User: The target is a bacterial DinB family protein.

Target sequence: MSVPAILQTLRRSMDLYDELAAALPAHHLGSKLPGVPSNTVGEQLWCVVGARESYARAIAAGEWAGFACSLTAEDCRDAARIREALADSARALLEAMPPPAAPSPPEGAPAEEPEPPARTTQLLAVLEHEAAHQGQLIRYLYALRIPVPPGWKARYALD

Starting binder: SADRILRRMGYRDLDDLIRRTTDPVSQRLAFIRLLEVGQAELARNPDVSVDEVVELLEDYGSRYPGYVDDPESFERMLRFFRGDVPYP

This is the structural model for those sequences.
């Protein structure tokens, strides 16, 4: 799978979060899973934003510089702020990508499999993080009886 | 069950998944998909337990540790998957 195909998959993930944030009743940003220790829905989305922002910095710098999120604890209860931050963090991550510079490996390249560039590894890490929070959020939607958005139904074959 | 998750992904069984994912990028993308489908099955199917999904993720991931250069990140994700800890 090439970097453009990874980015296409990442854009689909970003669209899912935008759809959820637009559809989620604002009072549910403070909701937790019943009967178990958990973050709030807003804190789940905080982590998604922070990871995108942190990996955008890592890609731009060529090295991981730690996790930091622009959202405050109070922002985790603010639906408009969360929607804005999801959009802004997606844009920041996509803009951190340098222009396509390297062609496909030349024909006749050594038989050994080349290691993915550090950028590819970081993008796959972002995608894994996105998927982990989507799975957690599906559990919130079912446990709290929040309507599942159409894109999530299609992506995950949900009812 | 593991078989239902794998069939939803278009694989006959775990051996089929392993056989058809031979490069590090395809292995990580398959693991990401396993995570997505496994979590969806856990959420909607009362016959599927967290332990069954975690075991399947470990069985695939531990065999093909192309999951980034950080096994501690893998373990944090599994704890987060169960809702045991917040993921920073």
């Amino acid at each position: 799978m090439s970097v453009p195909a990874i980015l296409q998959t990442l854009r689909r993930s970003m669209d899912l979060y935008d759809e959820l944030a637009a559809a989620l009743p604002a009072h549910h940003l403070g909701s937790k899973l019943p009967g178990v220790p958990s973050n709030t829905v807003g804190e789940q989305l905080w982590c998604v934003v922070g990871a995108r922002e942190s990996y955008a910095r890592a890609i731009a710098a060529g090295e991981w510089a730690g996790f930091a999120c622009s959202l405050t604890a109070e922002d985790c209860r603010d639906a408009a702020r969360i929607r804005e931050a999801l959009a802004d963090s997606a844009r920041a991550l996509l803009e951190a990508m340098p222009p396509p510079a390297a062609p496909s490996p030349p024909e006749g390249a050594p038989a050994e499999e080349p290691e993915p560039p550090a950028r590819t590894t970081q993008l796959l890490a972002v995608l894994e993080h996105e998927a982990a929070h989507q799975g957690q959020l599906i559990r919130y939607l079912y446990a709290l009886r929040i309507p599942v958005p159409p894109g999530w139904k299609a992506r995950y074959a949900l009812d | 069950s593991a078989d239902r998750i794998l069939r939803r992904m278009g694989y006959r069984d775990l051996d089929d998944l392993i056989r058809r994912t031979t490069d590090p990028v395809s292995q990580r993308l398959a693991f990401i998909r396993l995570l997505e489908v496994g979590q969806a099955e856990l959420a909607r199917n009362p016959d599927v337990s967290v332990d069954e999904v975690v075991e399947l993720l470990e069985d695939y991931g531990s065999r093909y540790p192309g999951y980034v250069d950080d096994p501690e990140s893998f373990e944090r994700m599994l704890r987060f998957f169960r809702g045991d800890v917040p993921y920073p």

Model: All structures and effects of edits discussed here are inferred from computational predictions, not measured.

User: What does p.Met77Lys do in the binder's fifth helix?

Model: It gives a predicted gain. Met77 only grazes the target's Glu128 and Ala132, whereas lysine lies against Glu128 and forms a salt bridge with it. That charge pairing probably outweighs the contacts lost by binder Leu35 and Gln39. This design becomes the incumbent.

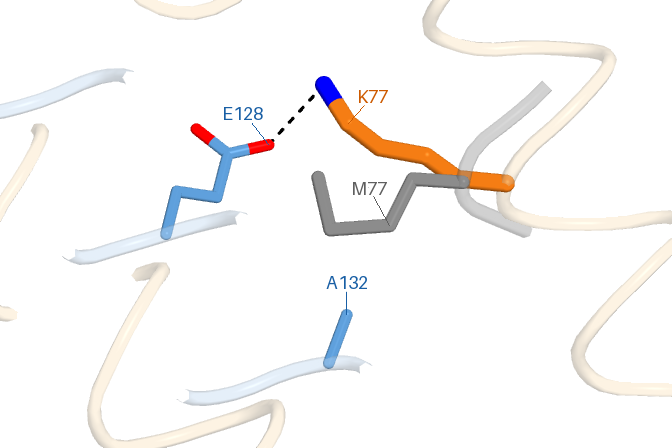
The p.Met77Lys edit near target Glu128 and Ala132, with the old side chain gray, the new one orange and target residues blue. Dashes in these pictures mark polar contacts in a single prediction; the discussion ignores those that don't recur across predictions.

User: What about p.Glu36Tyr in helix 3, with p.Asp69Glu in a loop?

Model: This is expected to be a weaker binder, so the incumbent stays. Tyr36 keeps the packing on target Ala131 and Tyr156 but, being neutral, loses the salt bridge to Arg155. Binder Lys77 loses its bridge too. Position 69 makes no steady contact either way, so Tyr36 is the likelier cause.

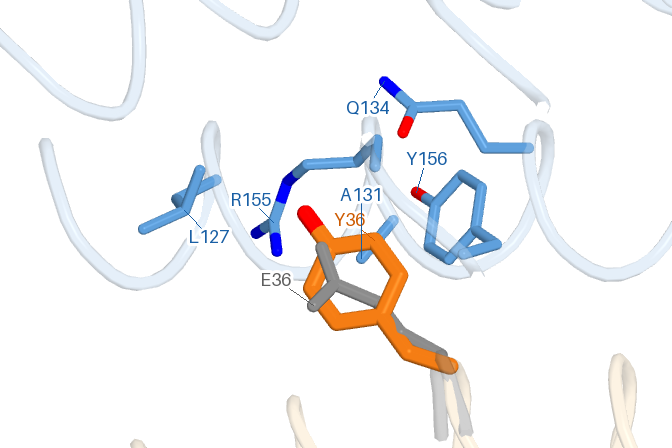
The p.Glu36Tyr edit near target Ala131, Arg155 and Tyr156.

User: And p.Ile32Asn with p.Ala43Thr, both in helix 3?

Model: The pair brings a large predicted loss and is dropped. In the incumbent, Ile32 rests on target Leu127 and Glu128, and Ala43 on Ile138, Arg139 and Tyr142. The variant cannot be placed reliably, so its contacts are unknown. Polar asparagine may suit the leucine poorly, or branched threonine may crowd its site.

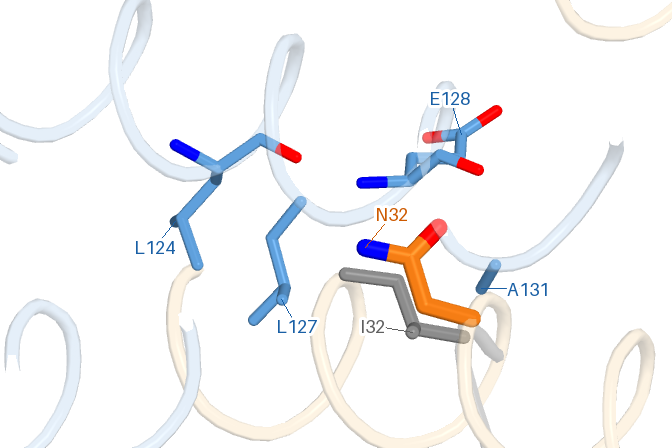
The p.Ile32Asn edit near target Leu127 and Glu128, with the variant laid onto the earlier pose.

User: How does p.Glu75Ala in helix 5 fare?

Model: It is a predicted loss, and Glu75 stays. Neither residue steadily touches the target. Binder Pro86 and Pro88 lose contacts while Tyr87 gains packing on target His129, which suggests an indirect effect on the tail without establishing a cause.

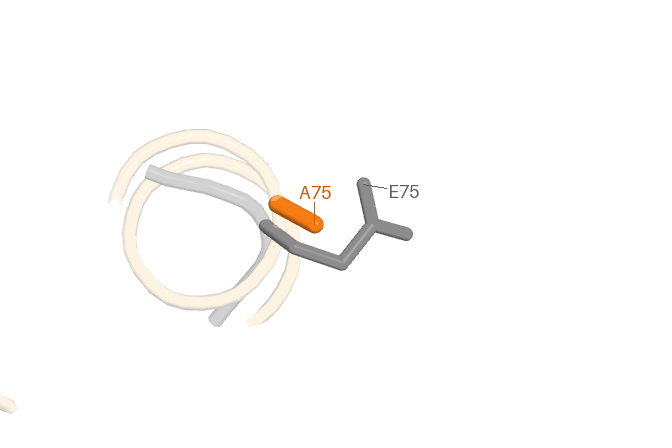
The p.Glu75Ala edit, with no target residue close enough to draw.

User: What happens with p.Thr22Pro in a loop and p.Ile32Ala?

Model: A much weaker binder is expected, and both are discarded. No dependable pose emerges. Alanine would remove most of the side chain that meets target Leu127 and Glu128. Thr22 has no steady target contact, but proline could distort its loop.

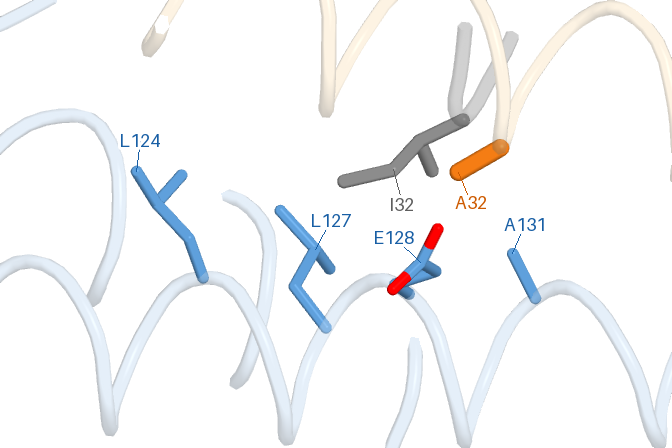
The p.Ile32Ala edit near target Leu127 and Glu128.

User: How about p.Ile32Thr with p.Leu35Lys, a helical turn away?

Model: The predicted loss is large, and the incumbent holds. The binding mode is again uncertain. Threonine is branched like isoleucine but smaller and more polar, while lysine adds charge where Leu35 just brushes target Glu128. These substitutions at Ile32 all suggest a need for hydrophobic bulk, though each comes with another edit.

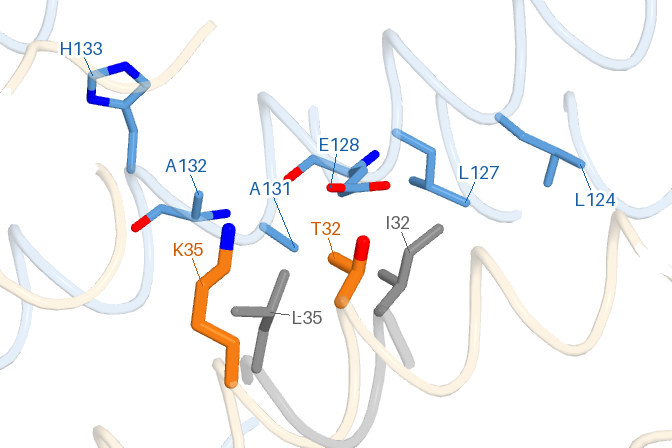
The p.Ile32Thr and p.Leu35Lys edits near target Leu127, Glu128 and Ala132, with the variant laid onto the earlier pose.

User: What comes of p.Arg33Asp and p.Ala43Phe in helix 3?

Model: They are expected to weaken binding greatly and are not kept. Aspartate could in principle relieve the repulsion between binder Arg33 and target Arg155, but there is no trustworthy pose to inspect. Phenylalanine may be too big where Ala43 meets target Ile138, Arg139 and Tyr142, consistent with the threonine design.

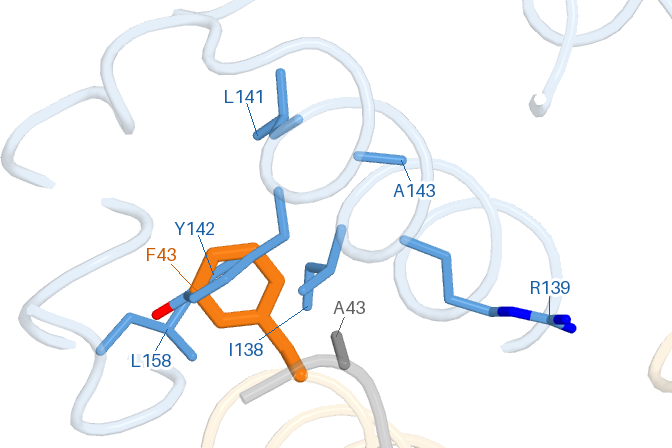
The p.Ala43Phe edit near target Ile138, Arg139 and Tyr142, with the variant laid onto the earlier pose.

User: And p.Gln27Arg with p.Ala40Ile in the same helix?

Model: Together they yield a predicted gain and become the incumbent. Ala40 reaches only target Tyr156, while isoleucine also meets Ile138 and Leu158, plausibly filling a hydrophobic hollow. Binder Glu36 and Gln39 gain hydrogen bonds as well. Position 27 has no steady contact before or after, though its contribution cannot be separated.

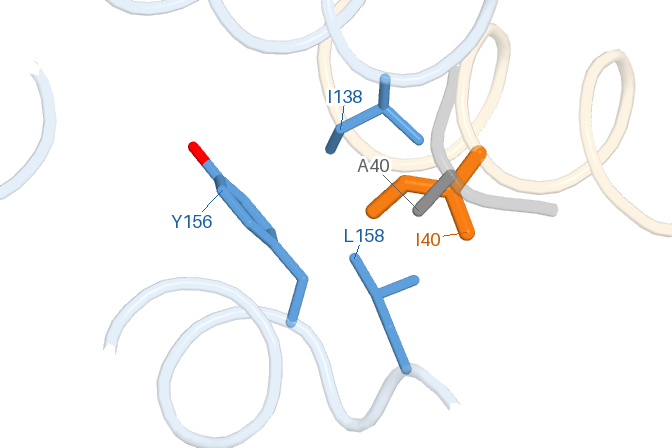
The p.Ala40Ile edit near target Ile138, Tyr156 and Leu158.

User: What does p.Arg44Tyr do, further along helix 3?

Model: It causes a large predicted loss, so Arg44 remains. Arginine lies against target Tyr142, hydrogen-bonds to the Ala157 backbone and forms a salt bridge with Asp159. Tyrosine packs on Tyr142, Leu158 and Asp159 and hydrogen-bonds to the last, but apparently cannot replace the charge pair and backbone bond.

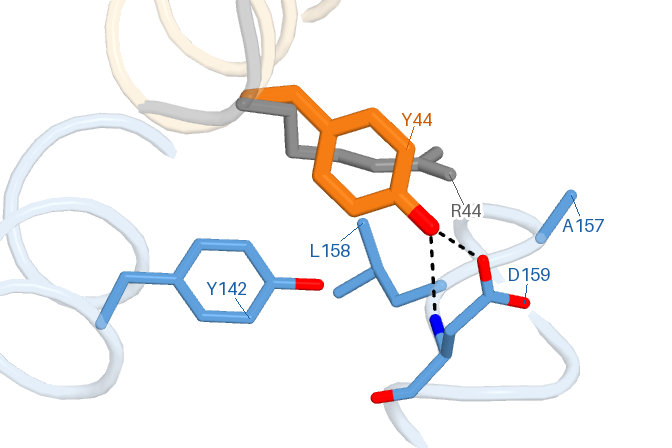
The p.Arg44Tyr edit near target Tyr142, Ala157, Leu158 and Asp159.

User: And p.Val25Ala, early in that helix?

Model: This design is expected to be a far weaker binder and is set aside. Valine packs against target Leu124, which alanine scarcely reaches. As this is the only edit, that small hydrophobic contact appears to matter a good deal.

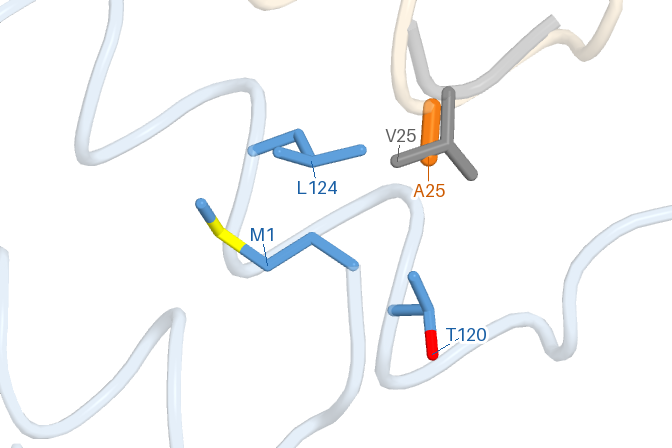
The p.Val25Ala edit near target Met1, Thr120 and Leu124.

User: What about p.Leu29His in helix 3 with p.Phe80Trp in helix 5?

Model: The result is a large predicted loss, leaving the incumbent in place. Leu29 sits against target Met1 and Leu124, but the more polar histidine only skims Glu128. Phe80 packs on target Gln136, which the bulkier tryptophan hardly contacts. Either poorer fit could be responsible.

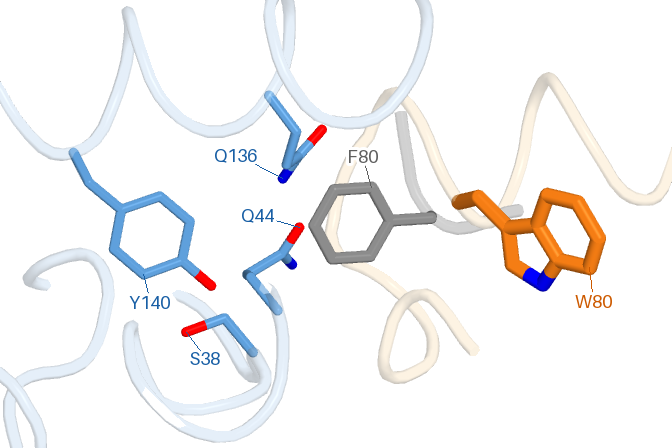
The p.Phe80Trp edit near target Ser38, Gln44, Gln136 and Tyr140.

User: How do p.Arg33Tyr and p.Gln39Phe fare in helix 3?

Model: Binding is predicted to be much weaker, so neither carries forward. Tyr33 removes the like charge near target Arg155 but makes no steady contact. Phe39 preserves packing on target Gly135, Gln136 and Arg139, yet cannot make glutamine's hydrogen bonds to the Ala132 and Gln136 backbone. Those bonds may be the main cost, although both designs replacing Arg33 lose ground.

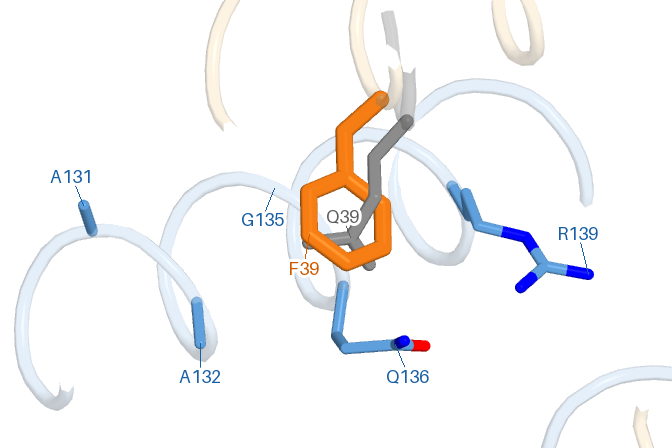
The p.Gln39Phe edit near target Ala132, Gly135, Gln136 and Arg139.

User: What about p.Pro86Phe and p.Pro88Ile in the C-terminal tail?

Model: A stronger binder is expected, and it takes over as incumbent. Pro86 barely reaches target Asn39, whereas phenylalanine spreads across Asn39, Glu43, Trp46 and Cys47. Pro88 has no steady contact, but isoleucine meets target Cys47 and Phe67. The backbone of binder Tyr87 also gains a hydrogen bond to target His129. Larger hydrophobic side chains seem to anchor the tail.

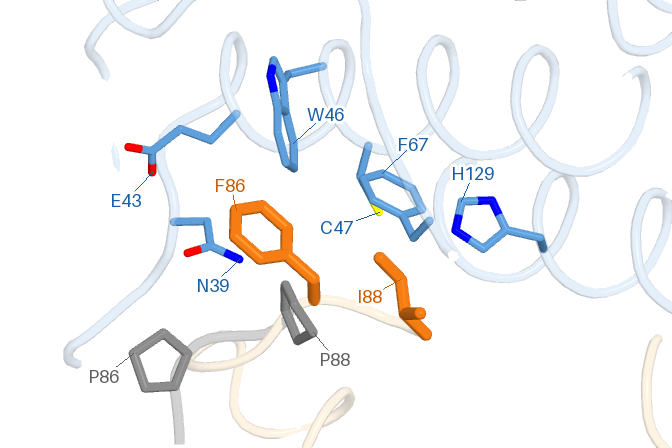
The p.Pro86Phe and p.Pro88Ile edits near target Trp46, Cys47 and Phe67, with the old binder laid onto the new pose.

User: And the loop edits p.Thr21Val and p.Asp84Glu?

Model: They produce a predicted gain, and both join the incumbent. Position 21 has no steady target contact in either form. Asp84 grazes target Pro37 and Ser38, and Glu84 only Pro37. Binder Gln39 gains a hydrogen bond to target Arg139, but the edited residues' own contacts do not explain the result.

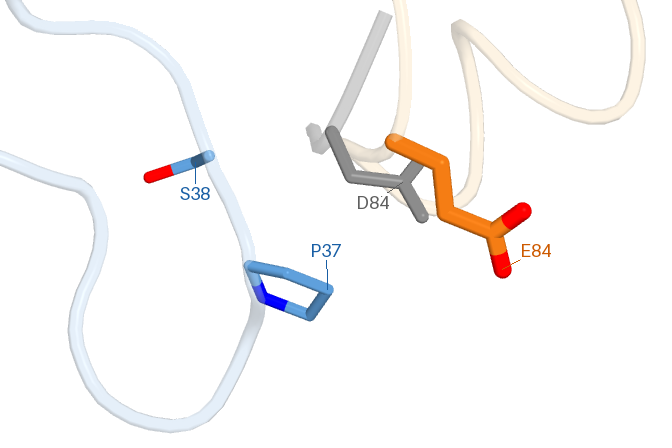
The p.Asp84Glu edit near target Pro37 and Ser38.

User: What happens with p.Ser1Met at the N-terminus and p.Lys77Met?

Model: The predicted loss is large, and the incumbent stands. Position 1 makes no steady contact either way. Met77 packs on target Glu128 and Ala132 but gives up the salt bridge to Glu128. That is the likely cause, since lysine alone gave a predicted gain earlier.

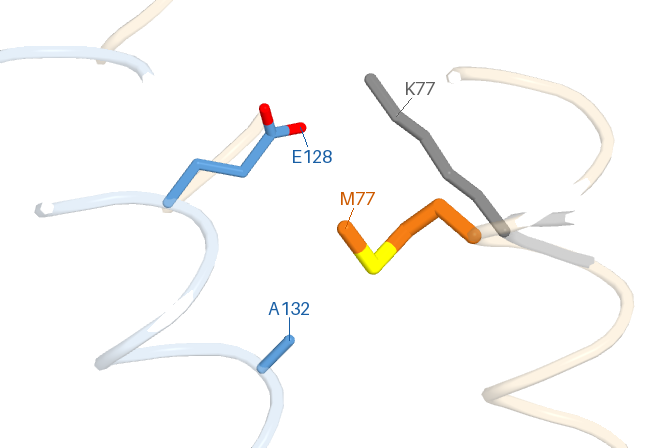
The p.Lys77Met edit near target Glu128 and Ala132.

User: Which design is best overall?

Model: The incumbent carrying p.Thr21Val, p.Gln27Arg, p.Ala40Ile, p.Met77Lys, p.Asp84Glu, p.Pro86Phe and p.Pro88Ile. It shows a large predicted gain over the start, with a confidently modelled interface.

Final binder: SADRILRRMGYRDLDDLIRRVTDPVSRRLAFIRLLEVGQIELARNPDVSVDEVVELLEDYGSRYPGYVDDPESFERKLRFFRGEVFYI

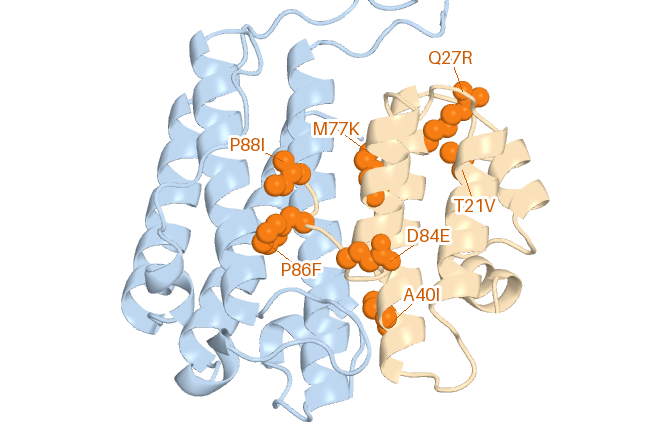
The final complex, with the target pale blue, the binder pale orange and side chains that differ from the start as orange spheres.

User: What does this target want from a binder?

Model: The predictions favor an interface carried by helix 3, helix 5 and the tail. Hydrophobic binder residues Val25, Leu29 and Ile32 cover the area around target Leu124 and Leu127, and Ile40 fits among target Ile138, Tyr156 and Leu158. Binder Phe80 lies against target Gln136, while Phe86 and Ile88 reach the patch around target Trp46, Cys47 and Phe67.

They also favor complementary charges: binder Arg28 and Lys77 for target Glu128, binder Glu36 for target Arg155, and binder Arg44 for target Asp159. Binder Gln39 supplies hydrogen bonds to the target backbone.

They disfavor shrinking the hydrophobic side chains or making them polar, enlarging binder Ala43 or Phe80, and swapping charged or hydrogen-bonding residues for aromatics. The evidence is clearest at binder positions 25, 44 and 77, where edits stand alone; the other preferences are inferred from paired edits or modelled contacts.